The target is a predicted metal-sulfur cluster biosynthetic enzyme from Pyrinomonas methylaliphatogenes, possibly just one domain of it.

Target sequence: MIADGSEGDGMAEERGLTVEAIISALSEVYDPEYPISIVDLGLIRGVEIDGGVVRVKLTFTSLGCPCTELICDDIRARLSRIGGVKRVEIEEVFDRWDASAISRKGREVLRNLGVI

Starting antibody Fv, numbered sequentially along each chain: VH: QVQLKESGPGLVAPSQSLSITCTVSGFGFVNYYINWVRQPPEKGLEWLGMIWSDGDITYNSALKSRLSITKDNSKSQVFLKMNSLQTDDTARYYCAMEPDNEPSTYWGQGTLVTVSA VL: NIMMTQSPSSLAVSAGEKVTMSCKSSQSLLDSYFGINELAWYQQKPGQSPKLLIYWASKRASGVPDRFTGSGSGTDFTLTINSVQTEDLAVYYCHQDYSGQTFGGGTKLEIK

The two are predicted to dock like this:
């Protein structure tokens, strides 16, 4: 009799730790200047899950933005609440951001709120 | 390579429900929509609704009362359910992926659903 | 609810000829803050799924030949095929995603 999978075989078997769960949590993190999430703002450039380590590639609307650490702290706090997360690694990438990175959902929200 | 494939029942009786599965593979987008679009024979395209990567859903308002879109990320699948089918719901049903900030770039081949007694 | 009107409904040309087709929306598709017209063009060849040709009114999707050119802004848009090839036989749909999504009725292109 062979009983495989007796130890959890990685994050696909852990409840709560999926790319969707990560994106949902990130969708609740906001840039202080825009009333849309950092996901809709196009700041998330990549997400990777490796055995309980969540790696997030993050950009910003401008270089040297003083709110950068606040956003990273919010990301760490939010992702750490997800079951199965052991560590959060944020890689800050300094790709040029522009308005074309804002999701279509984000553009529609900003229009409806009158901020643009 | 991004691939989408629809799987549906083929033939459905009037007044019954339609369930179609879209299986998605080969992508790594953070931000994306999965759209459902149908095309009756010899007619144009009609958008049905979409589901965002974070699970938010928007429906075509004319069809909203009959539609349900859900997904199962563990299987990389998106589901369309449509209730109260009539013969004019006969169409080829497509799923399509919008990568972030682009319209539907990746399309499945579509699955024909015929509503007939 | 944004209506999309395409004209003509069909046309036939010889290979090598220039083709233009029109798409008009019932309201402006220009998001002036972002400088984006939320207008796309799709090609559907017989028996095939739609293929994205142009988005944001004028930007060609990857792998689309330069003979396909999109133009226009606001409510009036044009797809141009500068030298039609036999493989361009298709129905062409315009599409808006400014508010909800709407496809136009299509323009059927035939090659004589």
């Amino acid at each position: 009799m062979i009983a495989d999978g007796s130890e959890g075989d990685g994050m696909a078997e852990e409840r709560g730790l999926t790319v969707e769960a990560i994106i949902s949590a990130l969708s609740e993190v906001y840039d202080p200047e825009y009333p849309i999430s950092i996901v809709d703002l196009g700041l998330i450039r990549g997400v990777e899950i490796d055995g309980g380590v969540v790696r997030v590639k993050l950009t910003f609307t401008s270089l040297g933005c003083p709110c950068t650490e606040l956003i990273c702290d919010d990301i760490r706090a939010r992702l750490s609440r997800i079951g199965g997360v052991k560590r959060v690694e944020i890689e800050e990438v300094f790709d040029r951001w522009d308005a074309s990175a804002i999701s279509r959902k984000g553009r529609e929200v900003l229009r409806n709120l009158g901020v643009i | 390579q991004v691939q989408l494939k629809e799987s549906g029942p083929g033939l459905v009786a009037p007044s019954q429900s339609l369930s179609i599965t879209c299986t998605v593979s080969g992508f790594g987008f953070v931000n994306y929509y999965i759209n459902w679009v149908r095309q009756p024979p010899e007619k144009g395209l009609e958008w049905l609704g979409m589901i965002w990567s974070d699970g938010d859903i928007t429906y075509n308002s004319a069809l909203k009362s009959r539609l349900s879109i859900t997904k199962d990320n563990s299987k990389s699948q998106v589901f369309l359910k449509m209730n109260s089918l009539q013969t004019d719901d006969t169409a080829r049903y497509y799923c399509a992926m919008e990568p972030d900030n682009e319209p539907s770039t990746y399309w499945g081949q579509g699955t024909l659903v015929t509503v007939s007694a | 609810n944004i209506m999309m009107t395409q004209s003509p409904s069909s046309l036939a040309v010889s290979a090598g000829e220039k083709v233009t087709m029109s798409c008009k929306s019932s309201q402006s598709l220009l998001d002036s803050y972002f400088g984006i017209n939320e207008l796309a063009w799709y090609q559907q060849k017989p028996g095939q799924s739609p293929k994205l040709l142009i988005y944001w009114a004028s930007k060609r999707a990857s792998g689309v030949p330069d003979r396909f050119t999109g133009s226009g802004s606001g409510t009036d848009f044009t797809l141009t095929i500068n030298s039609v090839q036999t493989e361009d036989l298709a129905v062409y749909y315009c599409h808006q995603d400014y508010s909800g999504q709407t496809f136009g009725g299509g323009t059927k292109l035939e090659i004589k």

None of these binders has been made or tested, and all structures and binding effects are computed predictions.

VH N31K is flagged as probably neutral for predicted affinity. In CDR-H1, N31 rests against the target's V39, whereas the longer lysine reaches its S103. One contact is traded for another, and the starting design remains the parent.

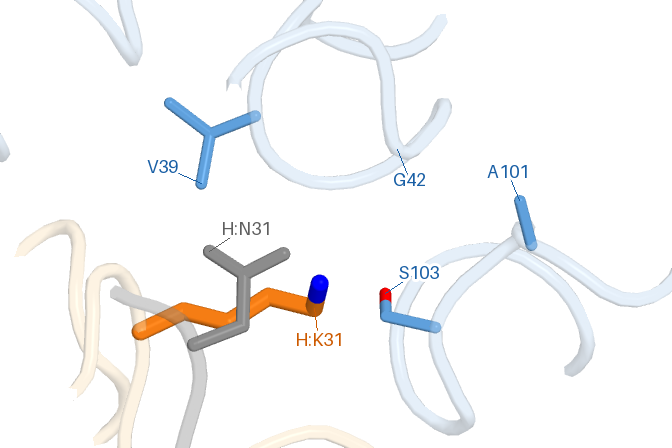
VH N31K near the target's V39, A101 and S103, with the old side chain in gray, the new one in orange and target residues in blue. In every panel, a dashed line is a polar contact in that particular model; the description keeps to bonds found in a majority of the models.

For the binder carrying VL Y33K/Y98K, predicted association is strongly disfavored relative to the parent. Y33 in CDR-L1 lies against the target's I116, while Y98 in CDR-L3 packs against its R111 and hydrogen-bonds to it through the backbone. The double replacement yields no reliable bound structure. Losing two rings and adding positive charge near an arginine could both hurt, but their effects cannot be separated.

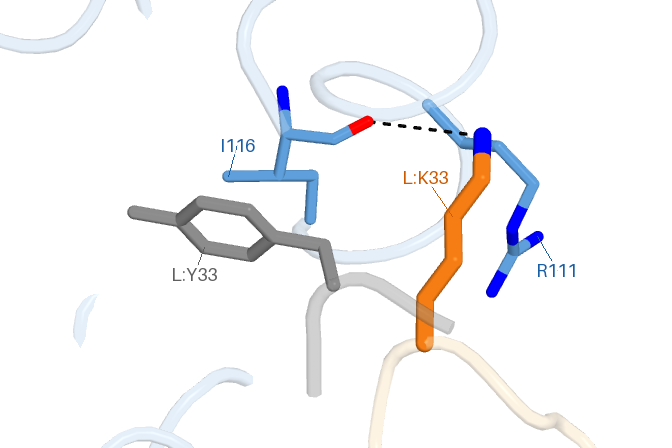
VL Y33K beside the target's R111 and I116.

In the VH N31K/S53H variant, modelled recognition of the target is improved over the parent. K31 again meets the target's S103. In CDR-H2, S53 only grazes the target's I23, but histidine packs against I23 and V39 and hydrogen-bonds to D40. VH W52 also gains the target's R104, while VH V30 loses I23. Since N31K alone is neutral, the likely source of the gain is histidine, whose ring can both cover hydrophobic side chains and bond to an acid. This design becomes the parent.

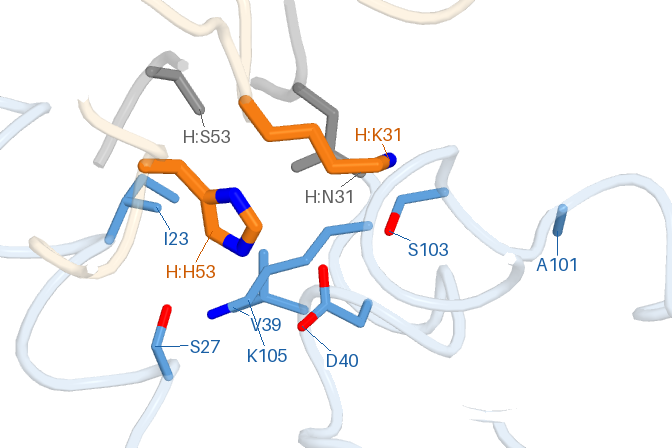
VH N31K/S53H with the target's I23, V39, D40 and S103.

VL D31R is flagged for a large predicted loss of affinity. This CDR-L1 aspartate forms a salt bridge with the target's R111, and with arginine in its place the complex cannot be modelled confidently. Turning an attraction into a repulsion is the probable cause, so the aspartate stays.

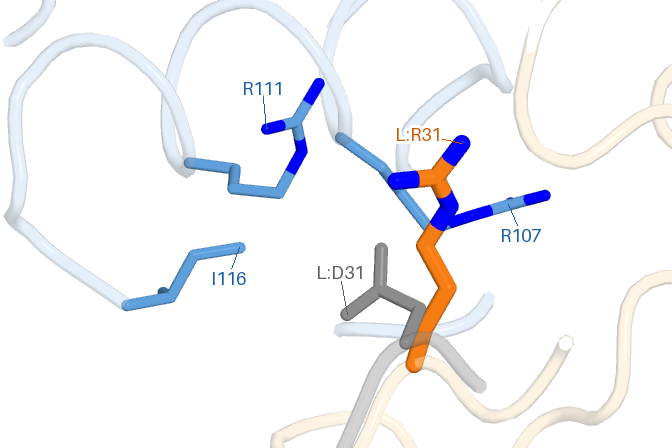
VL D31R near the target's R107, R111 and I116.

With VL F34Y, predicted association is disfavored relative to the parent. F34 in CDR-L1 sits among the target's A99, I102, R107 and I116. Tyrosine keeps all but I102, and VL I36 loses R107, although VH V30 regains I23. The added hydroxyl may make the ring too long for this spot, and the replacement is dropped.

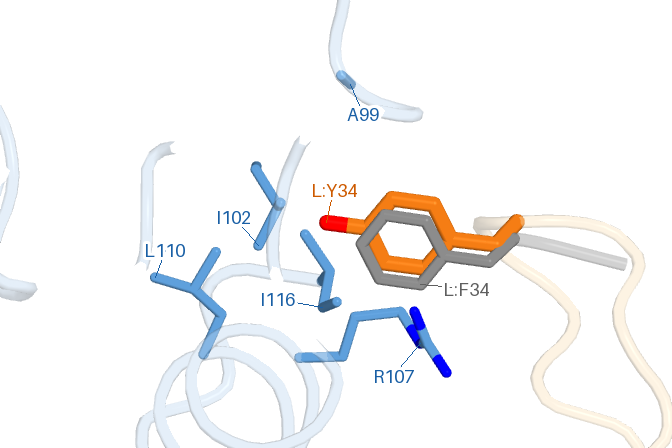
VL F34Y among the target's A99, I102, R107 and I116.

In the VH D54H variant, computed recognition is poorer than in the parent. D54 in CDR-H2 packs against the target's K105 and forms a salt bridge with it, despite lying near the like-charged D40. Histidine touches the target's S27 instead, and VH W52 loses R104. The bridge appears to be worth more than relief from the nearby acid, so D54 is kept.

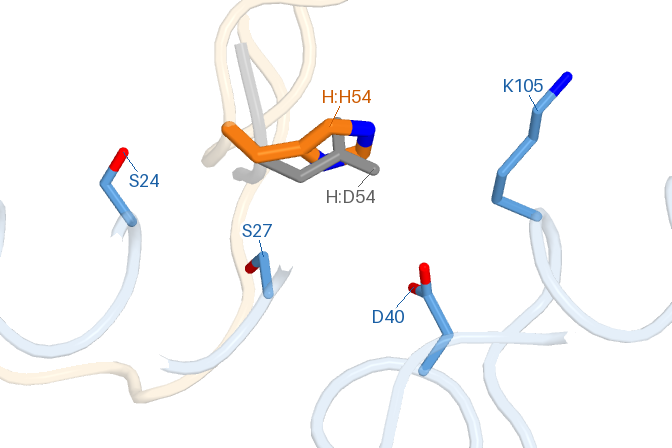
VH D54H with the target's S27, D40 and K105.

VL D97V is flagged for a predicted affinity gain. At this CDR-L3 position, valine gives up a salt bridge to the target's R104 but keeps the packing and backbone hydrogen bond to it. Elsewhere, VH V30 recovers the target's I23, VH K31 bonds to the backbone of V39, and VH D100 meets S103. Burying a charge costs favorable interactions with water, and since VH E98 also pairs with R104, a second acid may not repay that cost. This design is the new parent.

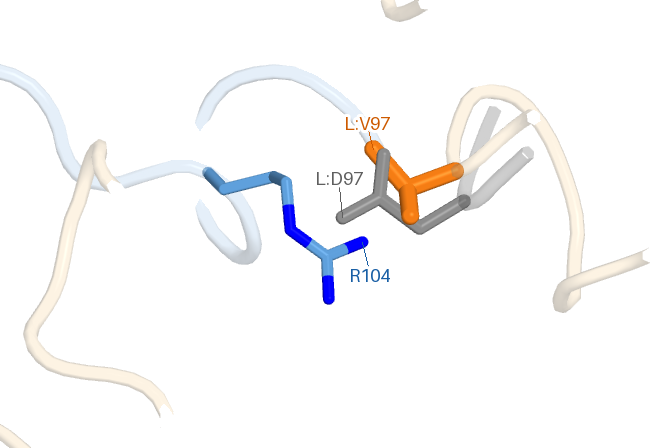
VL D97V beside the target's R104.

For the binder carrying VH W52E/H53Y, predicted association is strongly disfavored. W52 in CDR-H2 lies against the target's R104 and K105, while glutamate contacts only K105, adding a salt bridge. Tyrosine at 53 still covers the target's I23 and V39 but loses histidine's hydrogen bond to D40 and its contact with K105. VH D54 and D56 also stop packing against K105. The new bridge does not seem to offset these losses, though neither replacement can be blamed alone.

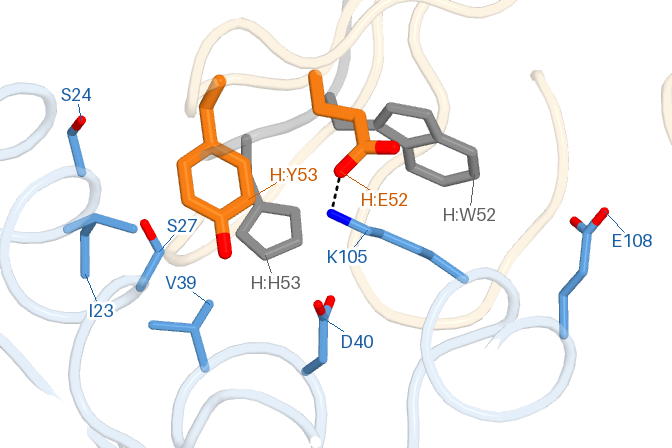
VH W52E/H53Y with the target's I23, V39, D40 and K105.

In the VH H53Y/VL V97D variant, modelled recognition is much poorer than in the parent. Here tyrosine does hydrogen-bond to the target's D40 and packs against I23, V39 and D40, though not K105. The restored aspartate regains its bridge to R104, while VH V30 loses I23 and VL Y98 loses a hydrogen bond to R111. Undoing the favorable valine probably explains part of the decline, leaving tyrosine's share uncertain.

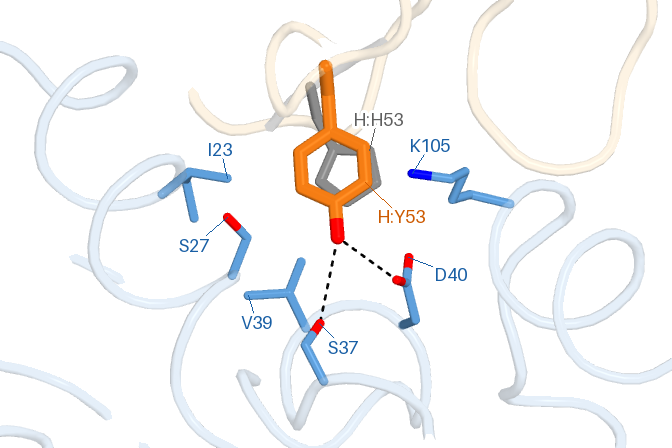
VH H53Y with the target's I23, V39, D40 and K105.

VH H53N is flagged for a predicted loss of affinity. Of histidine's partners on the target, I23, V39, D40 and K105, asparagine keeps only I23. VH K31 shifts its hydrogen bond from the backbone of V39 to that of A101, and VH N101 loses one to R107. A small polar side chain seems unable to span this site, so histidine stays.

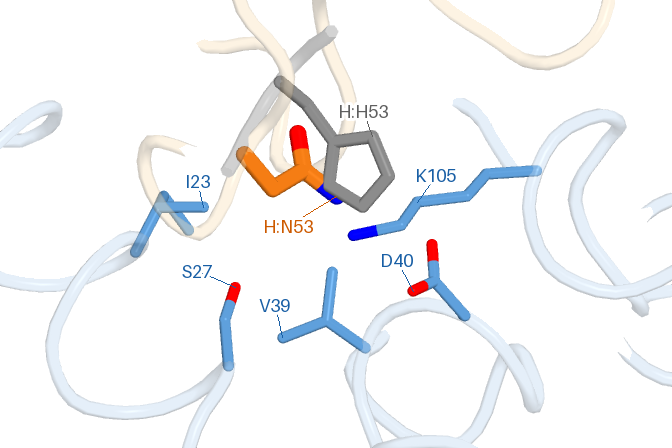
VH H53N near the target's I23, V39, D40 and K105.

With VH E98D/VL Y33H, predicted association is disfavored relative to the parent. The shorter acid in CDR-H3 still bridges to the target's R104, and histidine still touches its I116. The losses lie elsewhere: VH K31 and VH Y32 lose hydrogen bonds to the target's V39 and E20, and VH H53 leaves K105. The smaller side chains may subtly alter how the Fv sits, but their own contacts do not explain the result.

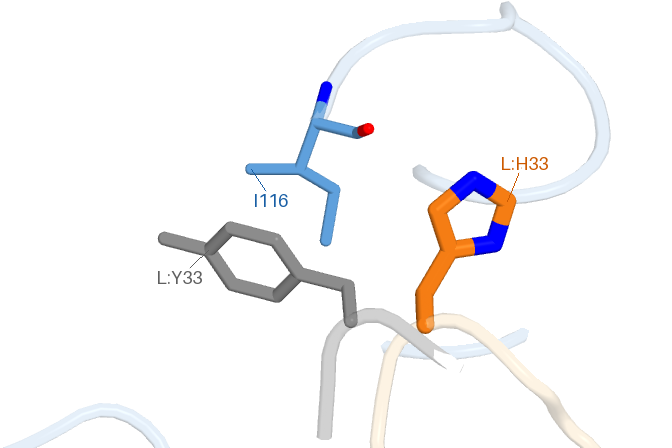
VL Y33H beside the target's I116.

In the VL F34H variant, computed recognition is about equal to that of the parent, which is retained. Histidine keeps the target's A99 and R107 but lets go of I102 and I116. VL V97 and Y98 each lose a hydrogen bond, while VH V30, VH Y33 and VL D31 gain packing against the target's V19, R104 and R111, respectively. Losing I102 is thus unlikely to explain tyrosine's poorer showing at this position, where size may matter more.

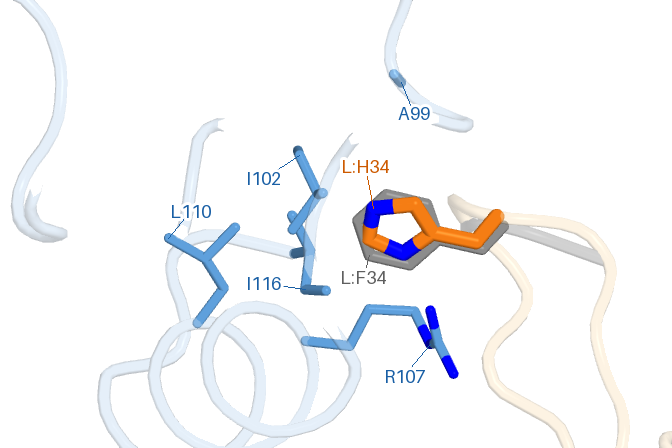
VL F34H among the target's A99, I102, R107 and I116.

VH Y33E is flagged for a predicted affinity gain. This CDR-H1 tyrosine only brushes the target's S103, R104 and K105, and glutamate makes no persistent contact. VH F27 gains the target's E20 and VH N101 gains S103, while VH V30 loses I23, VH K31 its bond to V39, and VH H53 its contact with K105. These exchanges do not clearly explain the gain, though an acid may feel longer-range attraction to R104 and K105. The design becomes the parent.

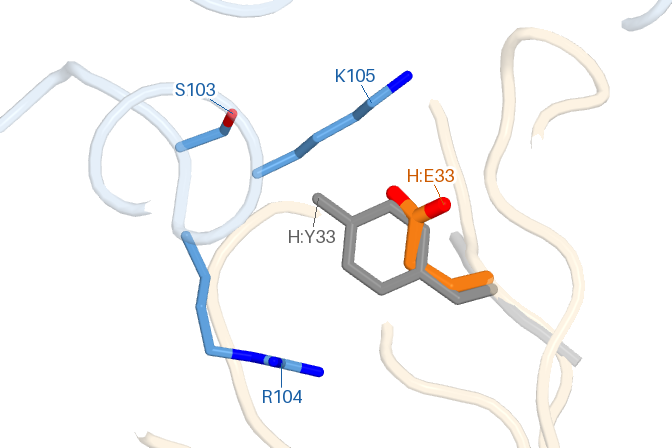
VH Y33E near the target's S103, R104 and K105.

For the binder carrying VH D100I/N101H, predicted association is disfavored. In CDR-H3, D100 has no lasting target contact in this parent, and isoleucine merely skims the target's S103. Histidine preserves asparagine's packing against S103 and hydrogen bond to the backbone of A101. VL F34 gains A99, but VH F27 and Y32 lose E20 and VH V30 loses I44. The cost may therefore come from loosening CDR-H1, and neither replacement is kept.

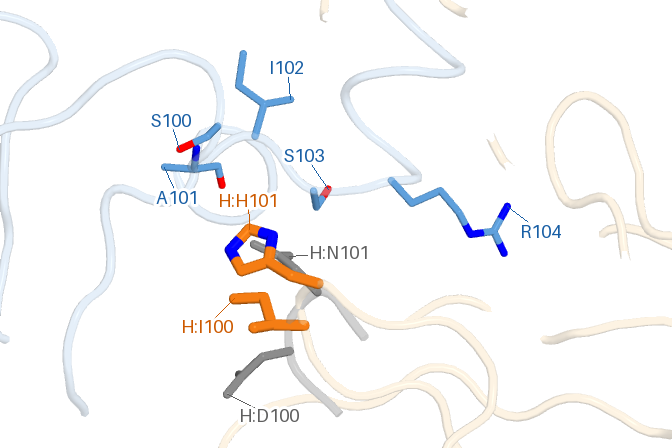
VH D100I/N101H near the target's A101, S103 and R104.

In the VH G28L variant, modelled recognition is poorer than in the parent. This CDR-H1 glycine has no stable target contact, and leucine scarcely reaches the target's E20. Neighboring VH F27 loses E20, while VL F34 gains A99. Glycine may allow a loop shape that leucine does not, and it stays.

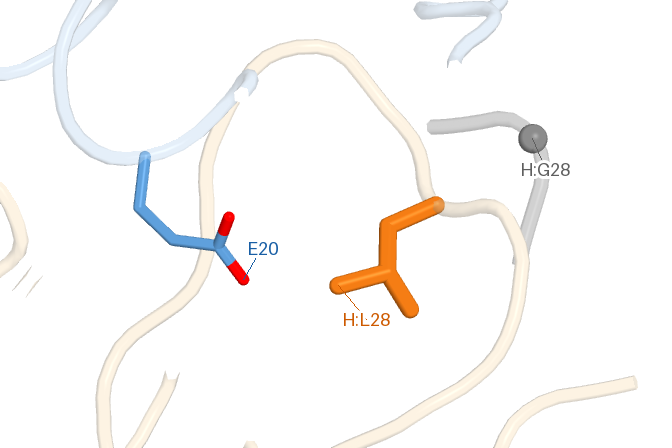
VH G28L beside the target's E20.

VH D100I alone is flagged for a large predicted loss of affinity. Isoleucine makes only glancing contact with the target's V39 and S103, yet the Fv shifts on the target. VH F27, V30 and K31 lose E20, I44 and V39, respectively, while VH F29 picks up V19 and I23 and VH W52 reaches E108. The aspartate may support the loop's shape or the charge balance without steadily touching the target. The milder loss alongside N101H hints that histidine partly compensates.

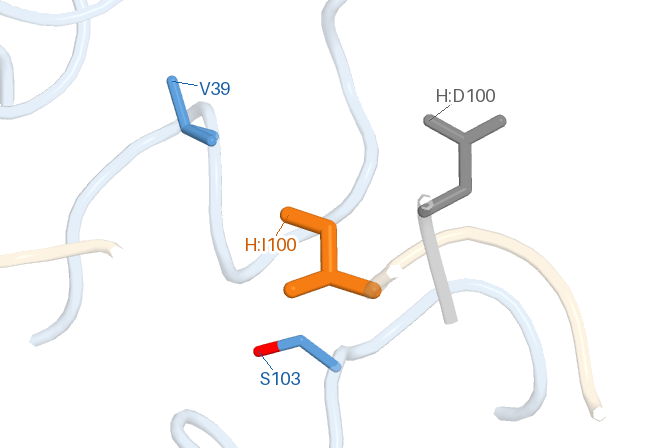
VH D100I near the target's V39 and S103.

The best design overall carries VH N31K/Y33E/S53H and VL D97V. It is predicted to bind far better than the starting design, with a confidently modelled interface.

Final design: VH: QVQLKESGPGLVAPSQSLSITCTVSGFGFVKYEINWVRQPPEKGLEWLGMIWHDGDITYNSALKSRLSITKDNSKSQVFLKMNSLQTDDTARYYCAMEPDNEPSTYWGQGTLVTVSA VL: NIMMTQSPSSLAVSAGEKVTMSCKSSQSLLDSYFGINELAWYQQKPGQSPKLLIYWASKRASGVPDRFTGSGSGTDFTLTINSVQTEDLAVYYCHQVYSGQTFGGGTKLEIK

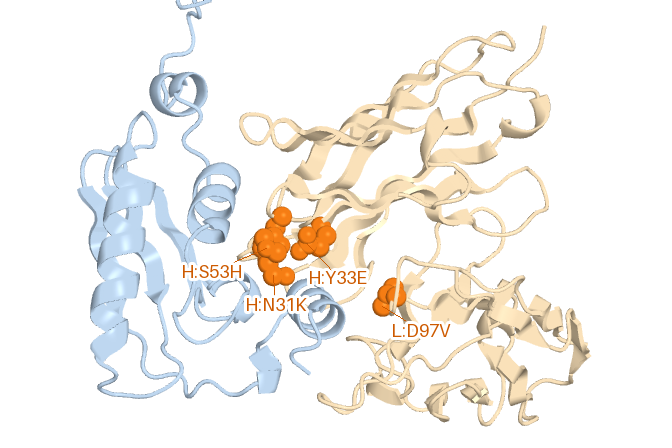
The final complex, with the target in pale blue, the binder in pale orange and side chains that differ from the start as orange spheres.

The predictions favor a binder that meets the target's basic helix with well-placed acids: VH E98 for R104, VH D54 and D56 for K105, VL E38 for R107 and VL D31 for R111. They also favor packing against those long side chains, using the rings of VH W52 and VL Y98 and a valine, rather than another acid, at VL 97. Histidine at VH 53 best suits the target's I23, V39 and D40, combining packing with a hydrogen bond. Near the target's I116, the favored design keeps VL Y33 and has phenylalanine at VL 34, where histidine does about as well.

Glutamate is preferred to tyrosine at VH 33, and VH F27 and Y32 hold the target's E20. The predictions argue against positive charge facing R111, removing the acid at VH 54, tyrosine at VL 34, and bulky hydrophobic replacements for VH G28 or D100, which appear to matter even without steady contact with the target.